Researcher: An isoleucine flanked by asparagine and phenylalanine marks the site, near the N-terminus of our target, a bacterial peroxide operon regulator.

The target sequence is: MALNKVFGNIFPMNNLENKKFFSNIKLTNARKSILDLLLDSKRPLSYEDIKNDIVMDKATFYRNITFFEEHKLINSFESNDKKRYFEIKDKEHLHFICDICSNIECIFEKPNFSLKNYKIENIILKGQCKDCNKNG

The starting 68-residue minibinder is: QRLRLLRRGRYGPYLFEDEDGNHYLAWMVRKLTPEEAADADDDDEEWYLFEDPNGQRYRAARSALLLQ

Folding the sequences together gives this model.
């Protein structure tokens, strides 16, 4: 006999005394397809990386990107190839961009510095990746 | 409002769904202390703190985080 088979013990917590505001979103099938690709990727993706796996045109894609940015669900940034890259917003990681191959890596190490009173949304490191640096 | 786990992102957040089909994206932060979980009715259950991009917090029982 199954307990809580569909909906269970997951509840909002809110220290605001009398009001809980839930930041909910409605995911159309189009938005879900984009979100699923970003959730499964270990690196940021551009439209060019995604376009063949979705069934929407470029304009519709960017309207959905705007929706995700407005709801603070994704980060975007421009890489050395002048393309915008997108990823699920995460609280603690860096990006390394290789100046040779243009590969983008997510680096899950904390930086050895802090900036008080700043809101840092991205830390981008640039240089030569392990593969490009090996040809000393 | 009661939520269920819809999927876990491989490299990050969990996707939750409520009974009305609304979606919520949040990251696991840490396990709750017994004091923070004191008003939960399951005394044998571990509870975890989640936080969404807007700073909204959620608590989730360990059993609700196992995809069935």
């Amino acid at each position: 006999m199954a307990l809580n088979k569909v909906f269970g013990n997951i509840f909002p917590m809110n220290n605001l005394e009398n009001k809980k505001f839930f930041s909910n979103i409605k995911l159309t099938n189009a938005r879900k397809s984009i979100l699923d690709l970003l959730l499964d990727s270990k690196r940021p993706l551009s439209y060019e990386d995604i376009k063949n796996d979705i069934v929407m045109d470029k304009a519709t894609f960017y309207r959905n990107i705007t929706f995700f940015e407005e709801h603070k669900l994704i980060n975007s940034f421009e890489s050395n190839d002048k393309k915008r890259y997108f990823e699920i917003k995460d609280k603690e990681h860096l990006h390394f961009i290789c100046d040779i191959c243009s590969n983008i890596e997510c680096i899950f190490e904390k930086p050895n510095f802090s900036l008080k009173n700043y809101k840092i949304e991205n830390i981008i490191l640039k240089g030569q990746c392990k593969d490009c640096n090996k040809n000393g | 409002q009661r939520l269920r786990l819809l999927r876990r992102g491989r490299y990050g957040p969990y996707l939750f769904e409520d009974e009305d089909g609304n979606h919520y994206l949040a990251w696991m932060v840490r396990k709750l202390t017994p004091e923070e979980a004191a008003d939960a009715d399951d005394d044998d259950e571990e509870w975890y703190l989640f936080e969404d991009p807007n700073g909204q917090r959620y608590r989730a029982a360990r059993s609700a985080l196992l995809l069935q």

Modeller: Every structure and binding outcome here is computed rather than measured. The starting binder has no reliable placement on the target.

Researcher: Is binding lost with the binder substitution Pro53Ser?

Modeller: No, predicted binding is gained, and this becomes the baseline. The new loop serine hydrogen-bonds to the backbone of target Lys72 and rests against Lys89. Unlike proline, serine can donate hydrogen bonds, which may help seat the loop.

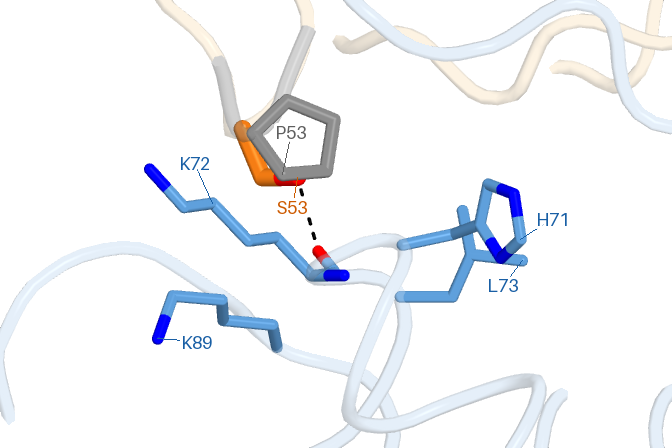
Pro53Ser, with the old side chain gray, the new one orange, and target His71, Lys72, Leu73 and Lys89 blue. These views use one predicted model apiece and draw its polar contacts as dashes; the text goes by what most predictions agree on, which may be fewer bonds.

Researcher: If Leu3Met, Pro13Ala and Arg59Met were made, would binding suffer?

Modeller: No, modelled binding would improve greatly, so all three carry forward. Met3 keeps its backbone bonds to target Gly8 and Ile10 and extends its packing to Phe11 and Pro12. Ala13 remains peripheral, while Met59 retains arginine's contacts with target Phe11 and Met13. Flexible, nonpolar methionine plausibly suits this greasy stretch, but no substitution is isolated.

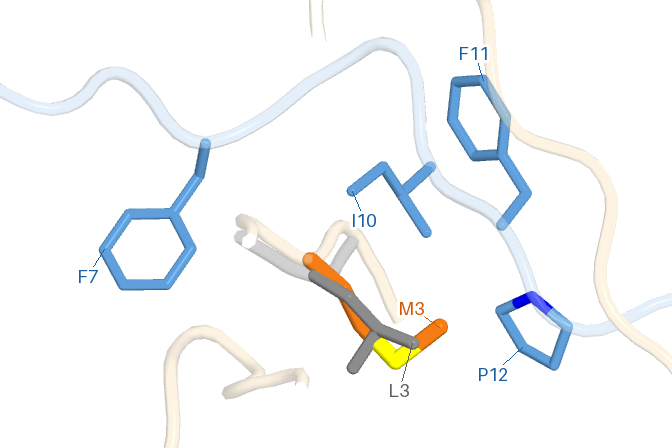
Leu3Met beside target Phe7, Ile10, Phe11 and Pro12.

Researcher: Do Arg2Asp, Met3Trp and Arg4Met reduce affinity?

Modeller: Yes, predicted affinity falls sharply, and the baseline stays. No dependable pose remains. Both arginines had covered target Phe7 and hydrogen-bonded to the target backbone; losing them, or crowding target Ile10 with tryptophan, could be responsible.

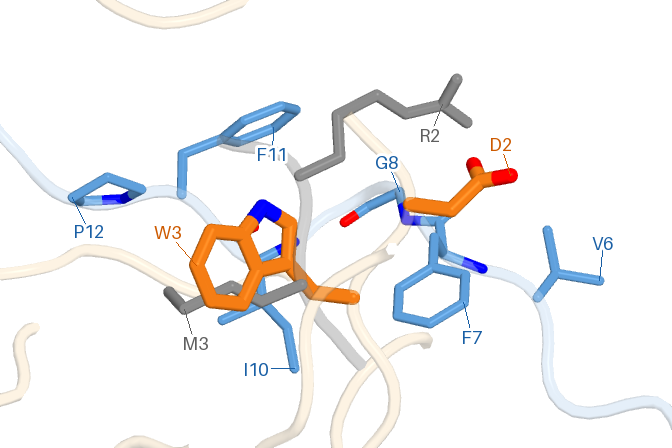
Met3Trp and Arg2Asp overlaid on the earlier pose, with target Val6, Phe7, Gly8 and Ile10 to Pro12.

Researcher: Is binding lost with Asn22Ser and Asp52Gln?

Modeller: Yes, computed binding declines steeply, so neither is kept. Ser22 still touches target Asn24 but lacks asparagine's hydrogen bond to Lys26, perhaps through shorter reach. Gln52, like the aspartate, bonds to target Ser23. Contacts along the binder's first strand also shift, obscuring the cause.

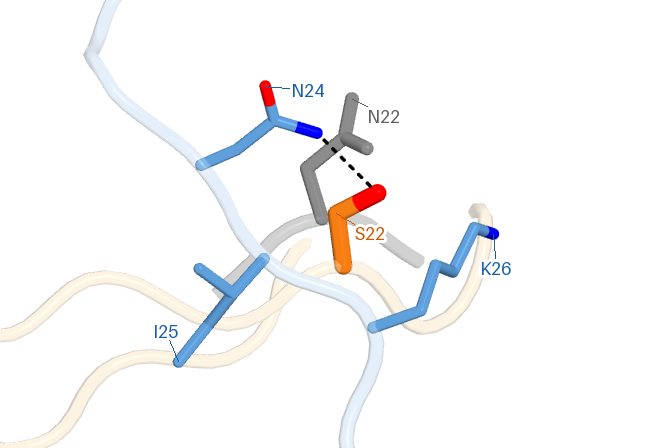
Asn22Ser beside target Asn24, Ile25 and Lys26.

Researcher: With Arg10Asn and Ala26Leu, would binding suffer?

Modeller: No, it is predicted to improve, giving a new baseline. Asn10 keeps the backbone pairing with target Leu39 and adds hydrogen bonds to the backbone of Leu39, Asp40 and Ser41. Leu26 reaches target Ile10, whereas alanine had no lasting contact. Either the compact amide or the added nonpolar bulk could explain the gain.

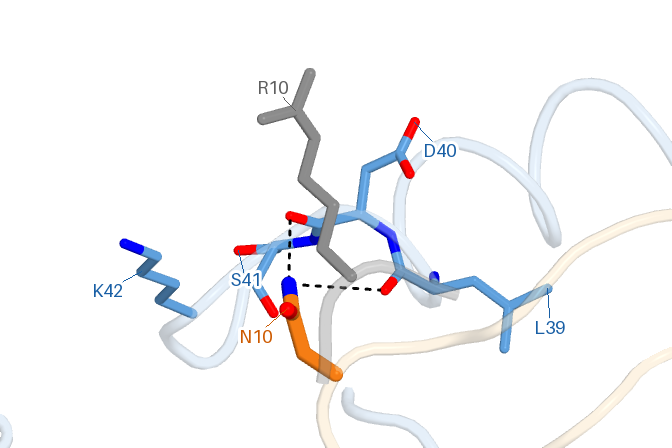
Arg10Asn beside target Leu39, Asp40, Ser41 and Lys42.

Researcher: Do Met3Val, His23Glu and Tyr24Phe reduce affinity?

Modeller: Yes, modelled affinity drops greatly, and they are discarded. Val3 no longer reaches target Phe22, and Phe24 loses target Ser23 and Asn24. Glu23 forms a salt bridge with target Lys32 but gives up backbone bonds to Asn24 and Ile25. The new charge pair apparently cannot offset these losses.

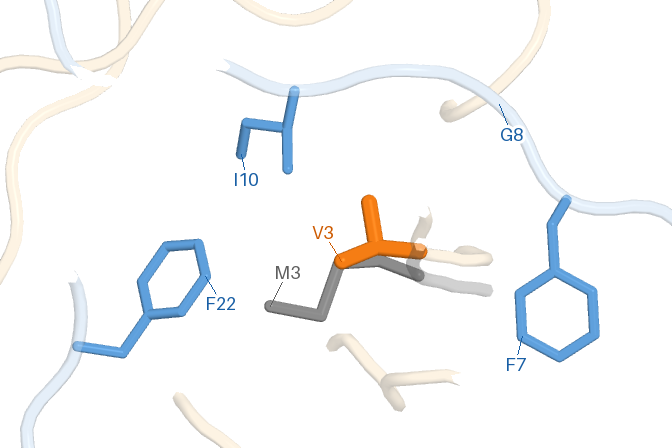
Met3Val beside target Phe7, Gly8, Ile10 and Phe22.

Researcher: Is binding lost with Arg2Phe and Arg7Tyr?

Modeller: Yes, predicted binding declines sharply, so the baseline stands. Phe2 keeps target Phe7 and adds Asn9, but Tyr7 trades salt bridges with target Asp36 and Asp40 for a hydrogen bond to Asp40. That acidic helix face probably prefers a positive charge.

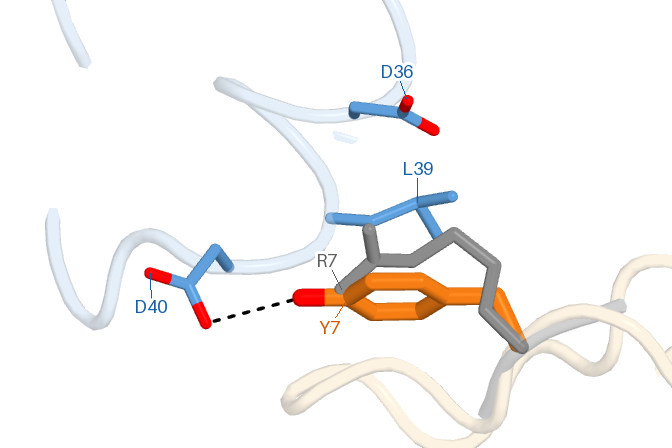
Arg7Tyr beside target Asp36, Leu39 and Asp40.

Researcher: If Arg2Lys and Leu15Tyr were made, would binding suffer?

Modeller: Yes, severely in the prediction, and neither stays. The design has no trustworthy pose. Arg2 had lain against target Phe7, and Leu15 against target Leu27 and Leu35. Lysine preserves charge but not arginine's flat tip, while tyrosine may overfill the leucine patch.

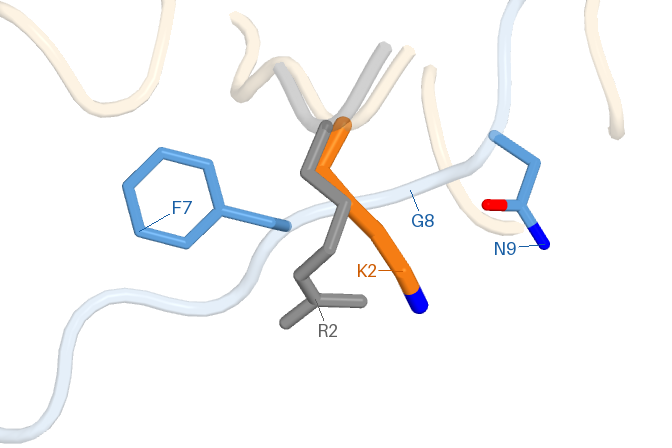
Arg2Lys beside target Phe7, Gly8 and Asn9.

Researcher: Does Ala64Val reduce affinity?

Modeller: No, it leaves predicted affinity about as is, and alanine stays. Valine keeps target Gly8, loses Ile10 and gains a backbone hydrogen bond to Asn4, seemingly an even exchange.

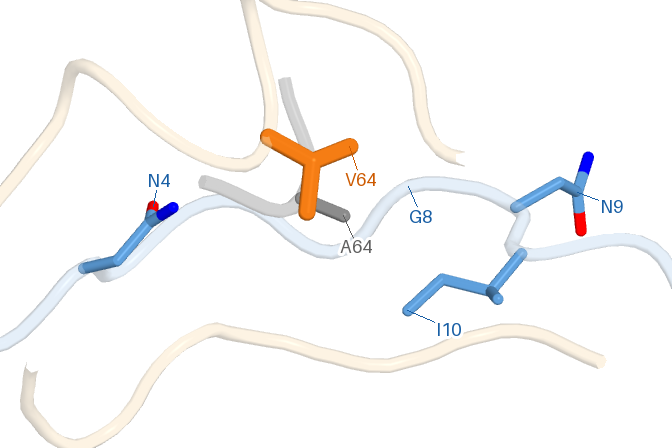
Ala64Val beside target Asn4, Gly8, Asn9 and Ile10.

Researcher: Is binding lost with Arg4Glu, Asp52His and Ala61Gly?

Modeller: Yes, computed binding declines greatly, and all are dropped. Glutamate might have relieved Arg4's repulsion with target Lys5, yet no reliable pose emerges. Arg4 also packed against target Lys5 and Phe7, and glycine may loosen the strand where Ala61 paired with target Asn9. Asp52 had no persistent contact.

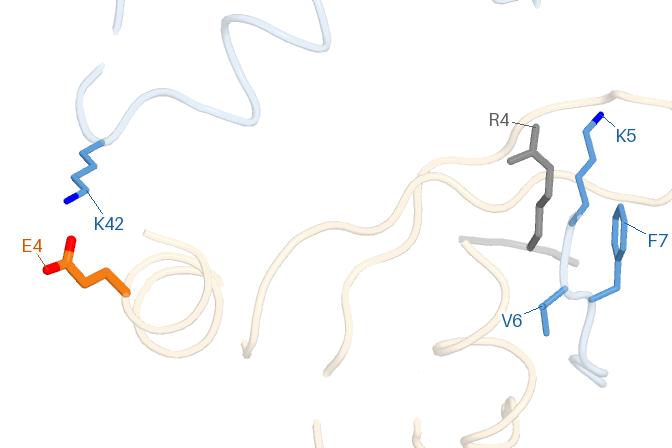
Arg4Glu overlaid on the earlier pose, with target Lys5, Val6, Phe7 and Lys42.

Researcher: Would binding suffer with Tyr11His?

Modeller: No, it is expected to hold steady, leaving the baseline unchanged. Tyrosine bonded to the backbone of target Lys42 and touched Asp90, His93 and Phe108. The smaller histidine bonds to target Asp90 and the Ser41 backbone and touches Ile88, apparently compensating.

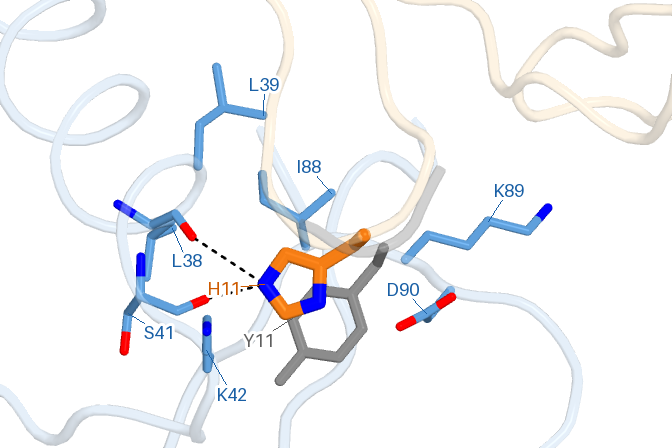
Tyr11His among target Ser41, Lys42, Ile88 and Asp90.

Researcher: Do Arg2Gly and Leu15Phe reduce affinity?

Modeller: Yes, predicted affinity plunges, so both are rejected. The binder's placement becomes uncertain. Glycine removes the side chain that met target Phe7, and phenylalanine may crowd target Leu27 and Leu35. Again the two positions change together, so their effects cannot be separated.

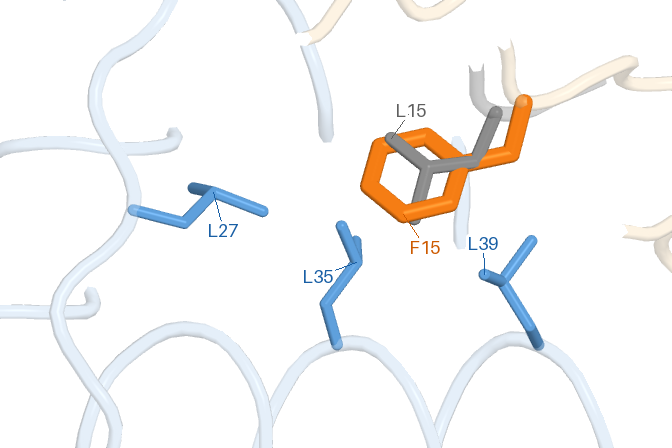
Leu15Phe beside target Leu27, Leu35 and Leu39.

Researcher: Is binding lost with Asp39Glu?

Modeller: Yes, modelled binding declines, and aspartate stays. Neither loop residue holds a target contact. Elsewhere, binder His23 and Tyr58 lose hydrogen bonds to the target, but nothing local explains why.

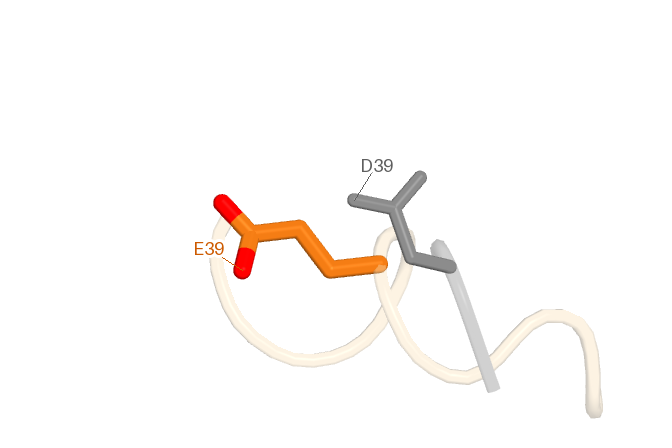
Asp39Glu, with no target residue near enough to draw.

Researcher: If Asp52Glu and Asn54Arg were made, would binding suffer?

Modeller: Yes, predicted binding would suffer greatly, so the baseline holds. Position 52 still lacks a stable contact. Asn54 only grazed target Lys72, whereas arginine reaches target His71 and the Glu70 backbone. Meanwhile binder Gln1 and Met3 leave target Phe22, a loss that may outweigh the gain.

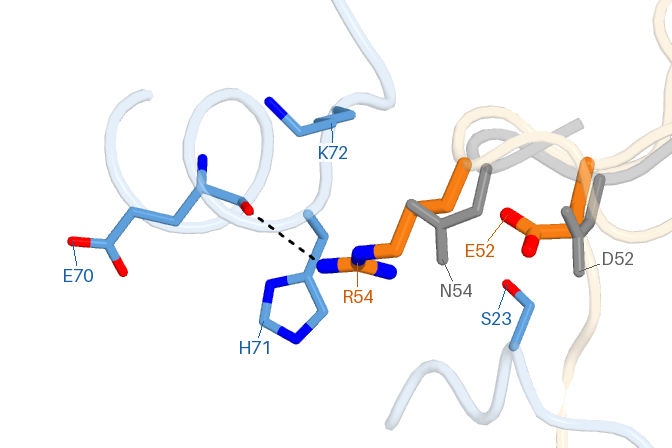
Asn54Arg and Asp52Glu with target Ser23, Glu70, His71 and Lys72.

Researcher: Do Asn10Gly, Ser53Pro and Met59Arg reduce affinity?

Modeller: Yes, they reduce computed affinity and are not kept. Gly10 retains backbone pairing with target Leu39 but loses the amide's hydrogen bonds. Pro53 adds packing but loses serine's bond to the target His71 backbone. Arg59 matches methionine's contacts, so the missing hydrogen bonds seem the likelier cause.

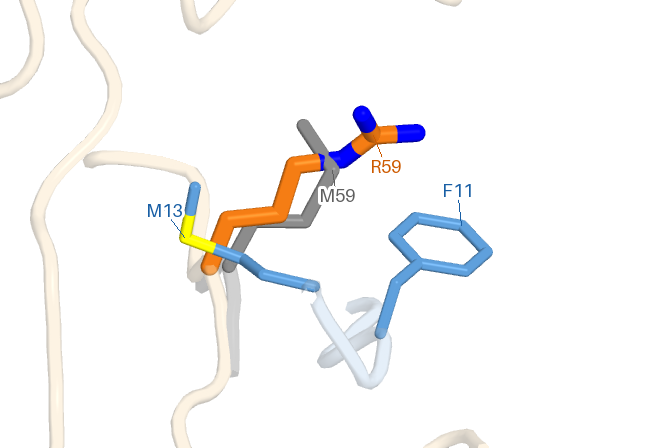
Met59Arg beside target Phe11 and Met13.

Researcher: Is binding lost with Ser63Val?

Modeller: Yes, predicted binding declines sharply, and serine stays. It only brushed target Phe7 to Asn9, and valine makes no lasting contact. Binder Glu19 and Trp47 also lose their hold on that stretch. Branched valine may reshape the loop, though the direct contacts hardly explain so large a drop.

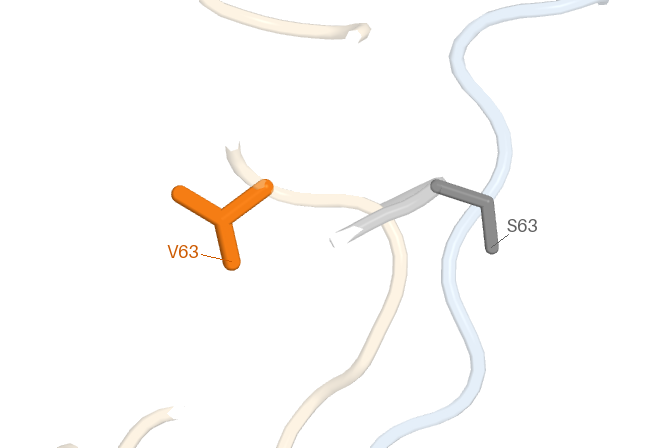
Ser63Val, with the old binder overlaid on the new pose and no target residue near enough to draw.

Researcher: Would binding suffer with Tyr11His and Gly12Asn together?

Modeller: No, modelled binding would actually improve, and both join the baseline. His11 again engages target Ser41, Ile88 and Asp90, while binder Ser53 gains a backbone hydrogen bond to target Lys89. Histidine alone was neutral, which points to Asn12 or the combination. Like glycine, Asn12 has no steady partner on the target, so it may act through loop shape.

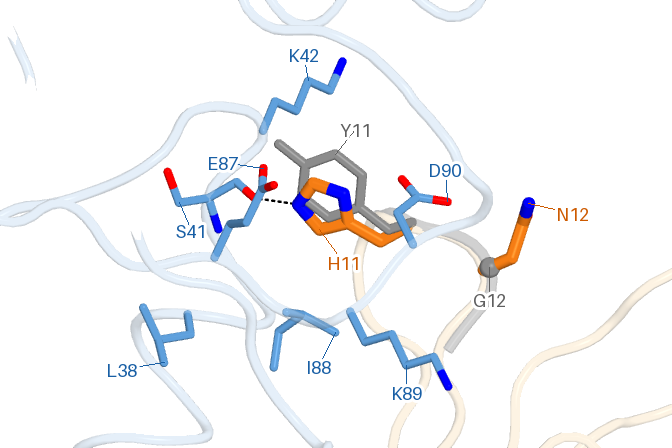
Tyr11His and Gly12Asn with target Ser41, Lys42, Ile88, Lys89 and Asp90.

Researcher: Which design is best overall?

Modeller: That one, predicted to bind far better than the start, with a confidently modelled interface. It carries Leu3Met, Arg10Asn, Tyr11His, Gly12Asn, Pro13Ala, Ala26Leu, Pro53Ser and Arg59Met.

Its sequence is: QRMRLLRRGNHNAYLFEDEDGNHYLLWMVRKLTPEEAADADDDDEEWYLFEDSNGQRYMAARSALLLQ

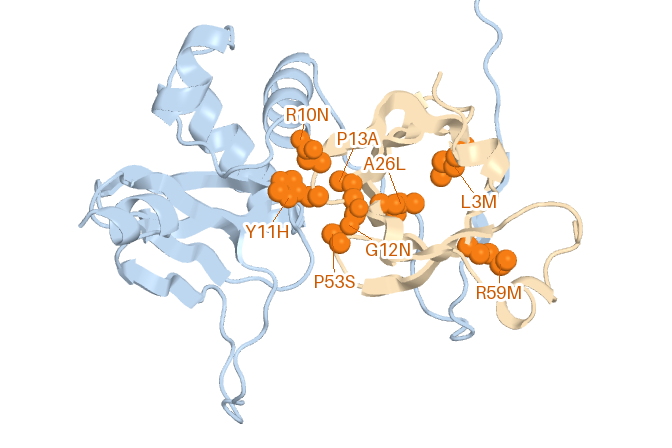
The final complex, with the target pale blue, the binder pale orange and side chains that differ from the start as orange spheres.

Researcher: What does this target want from a binder?

Modeller: The predictions favor backbone pairing from binder positions 1, 3, 57, 59 and 61 to target Gly8 through Met13, and from position 23 to target Ile25. Nonpolar or aromatic side chains, such as Met3, Phe16, Tyr24 and Tyr58, cover target Ile10 and Phe22. They also favor a positive residue at binder position 7 for target Asp36 and Asp40, compact hydrogen-bond donors at 10 and 53, and histidine with asparagine at 11 and 12.

They disfavor Ser63Val and Asp39Glu, despite little direct contact. From combined substitutions only, they also argue against replacing the binder's Arg2, Arg4 or His23, or placing an aromatic ring at position 15.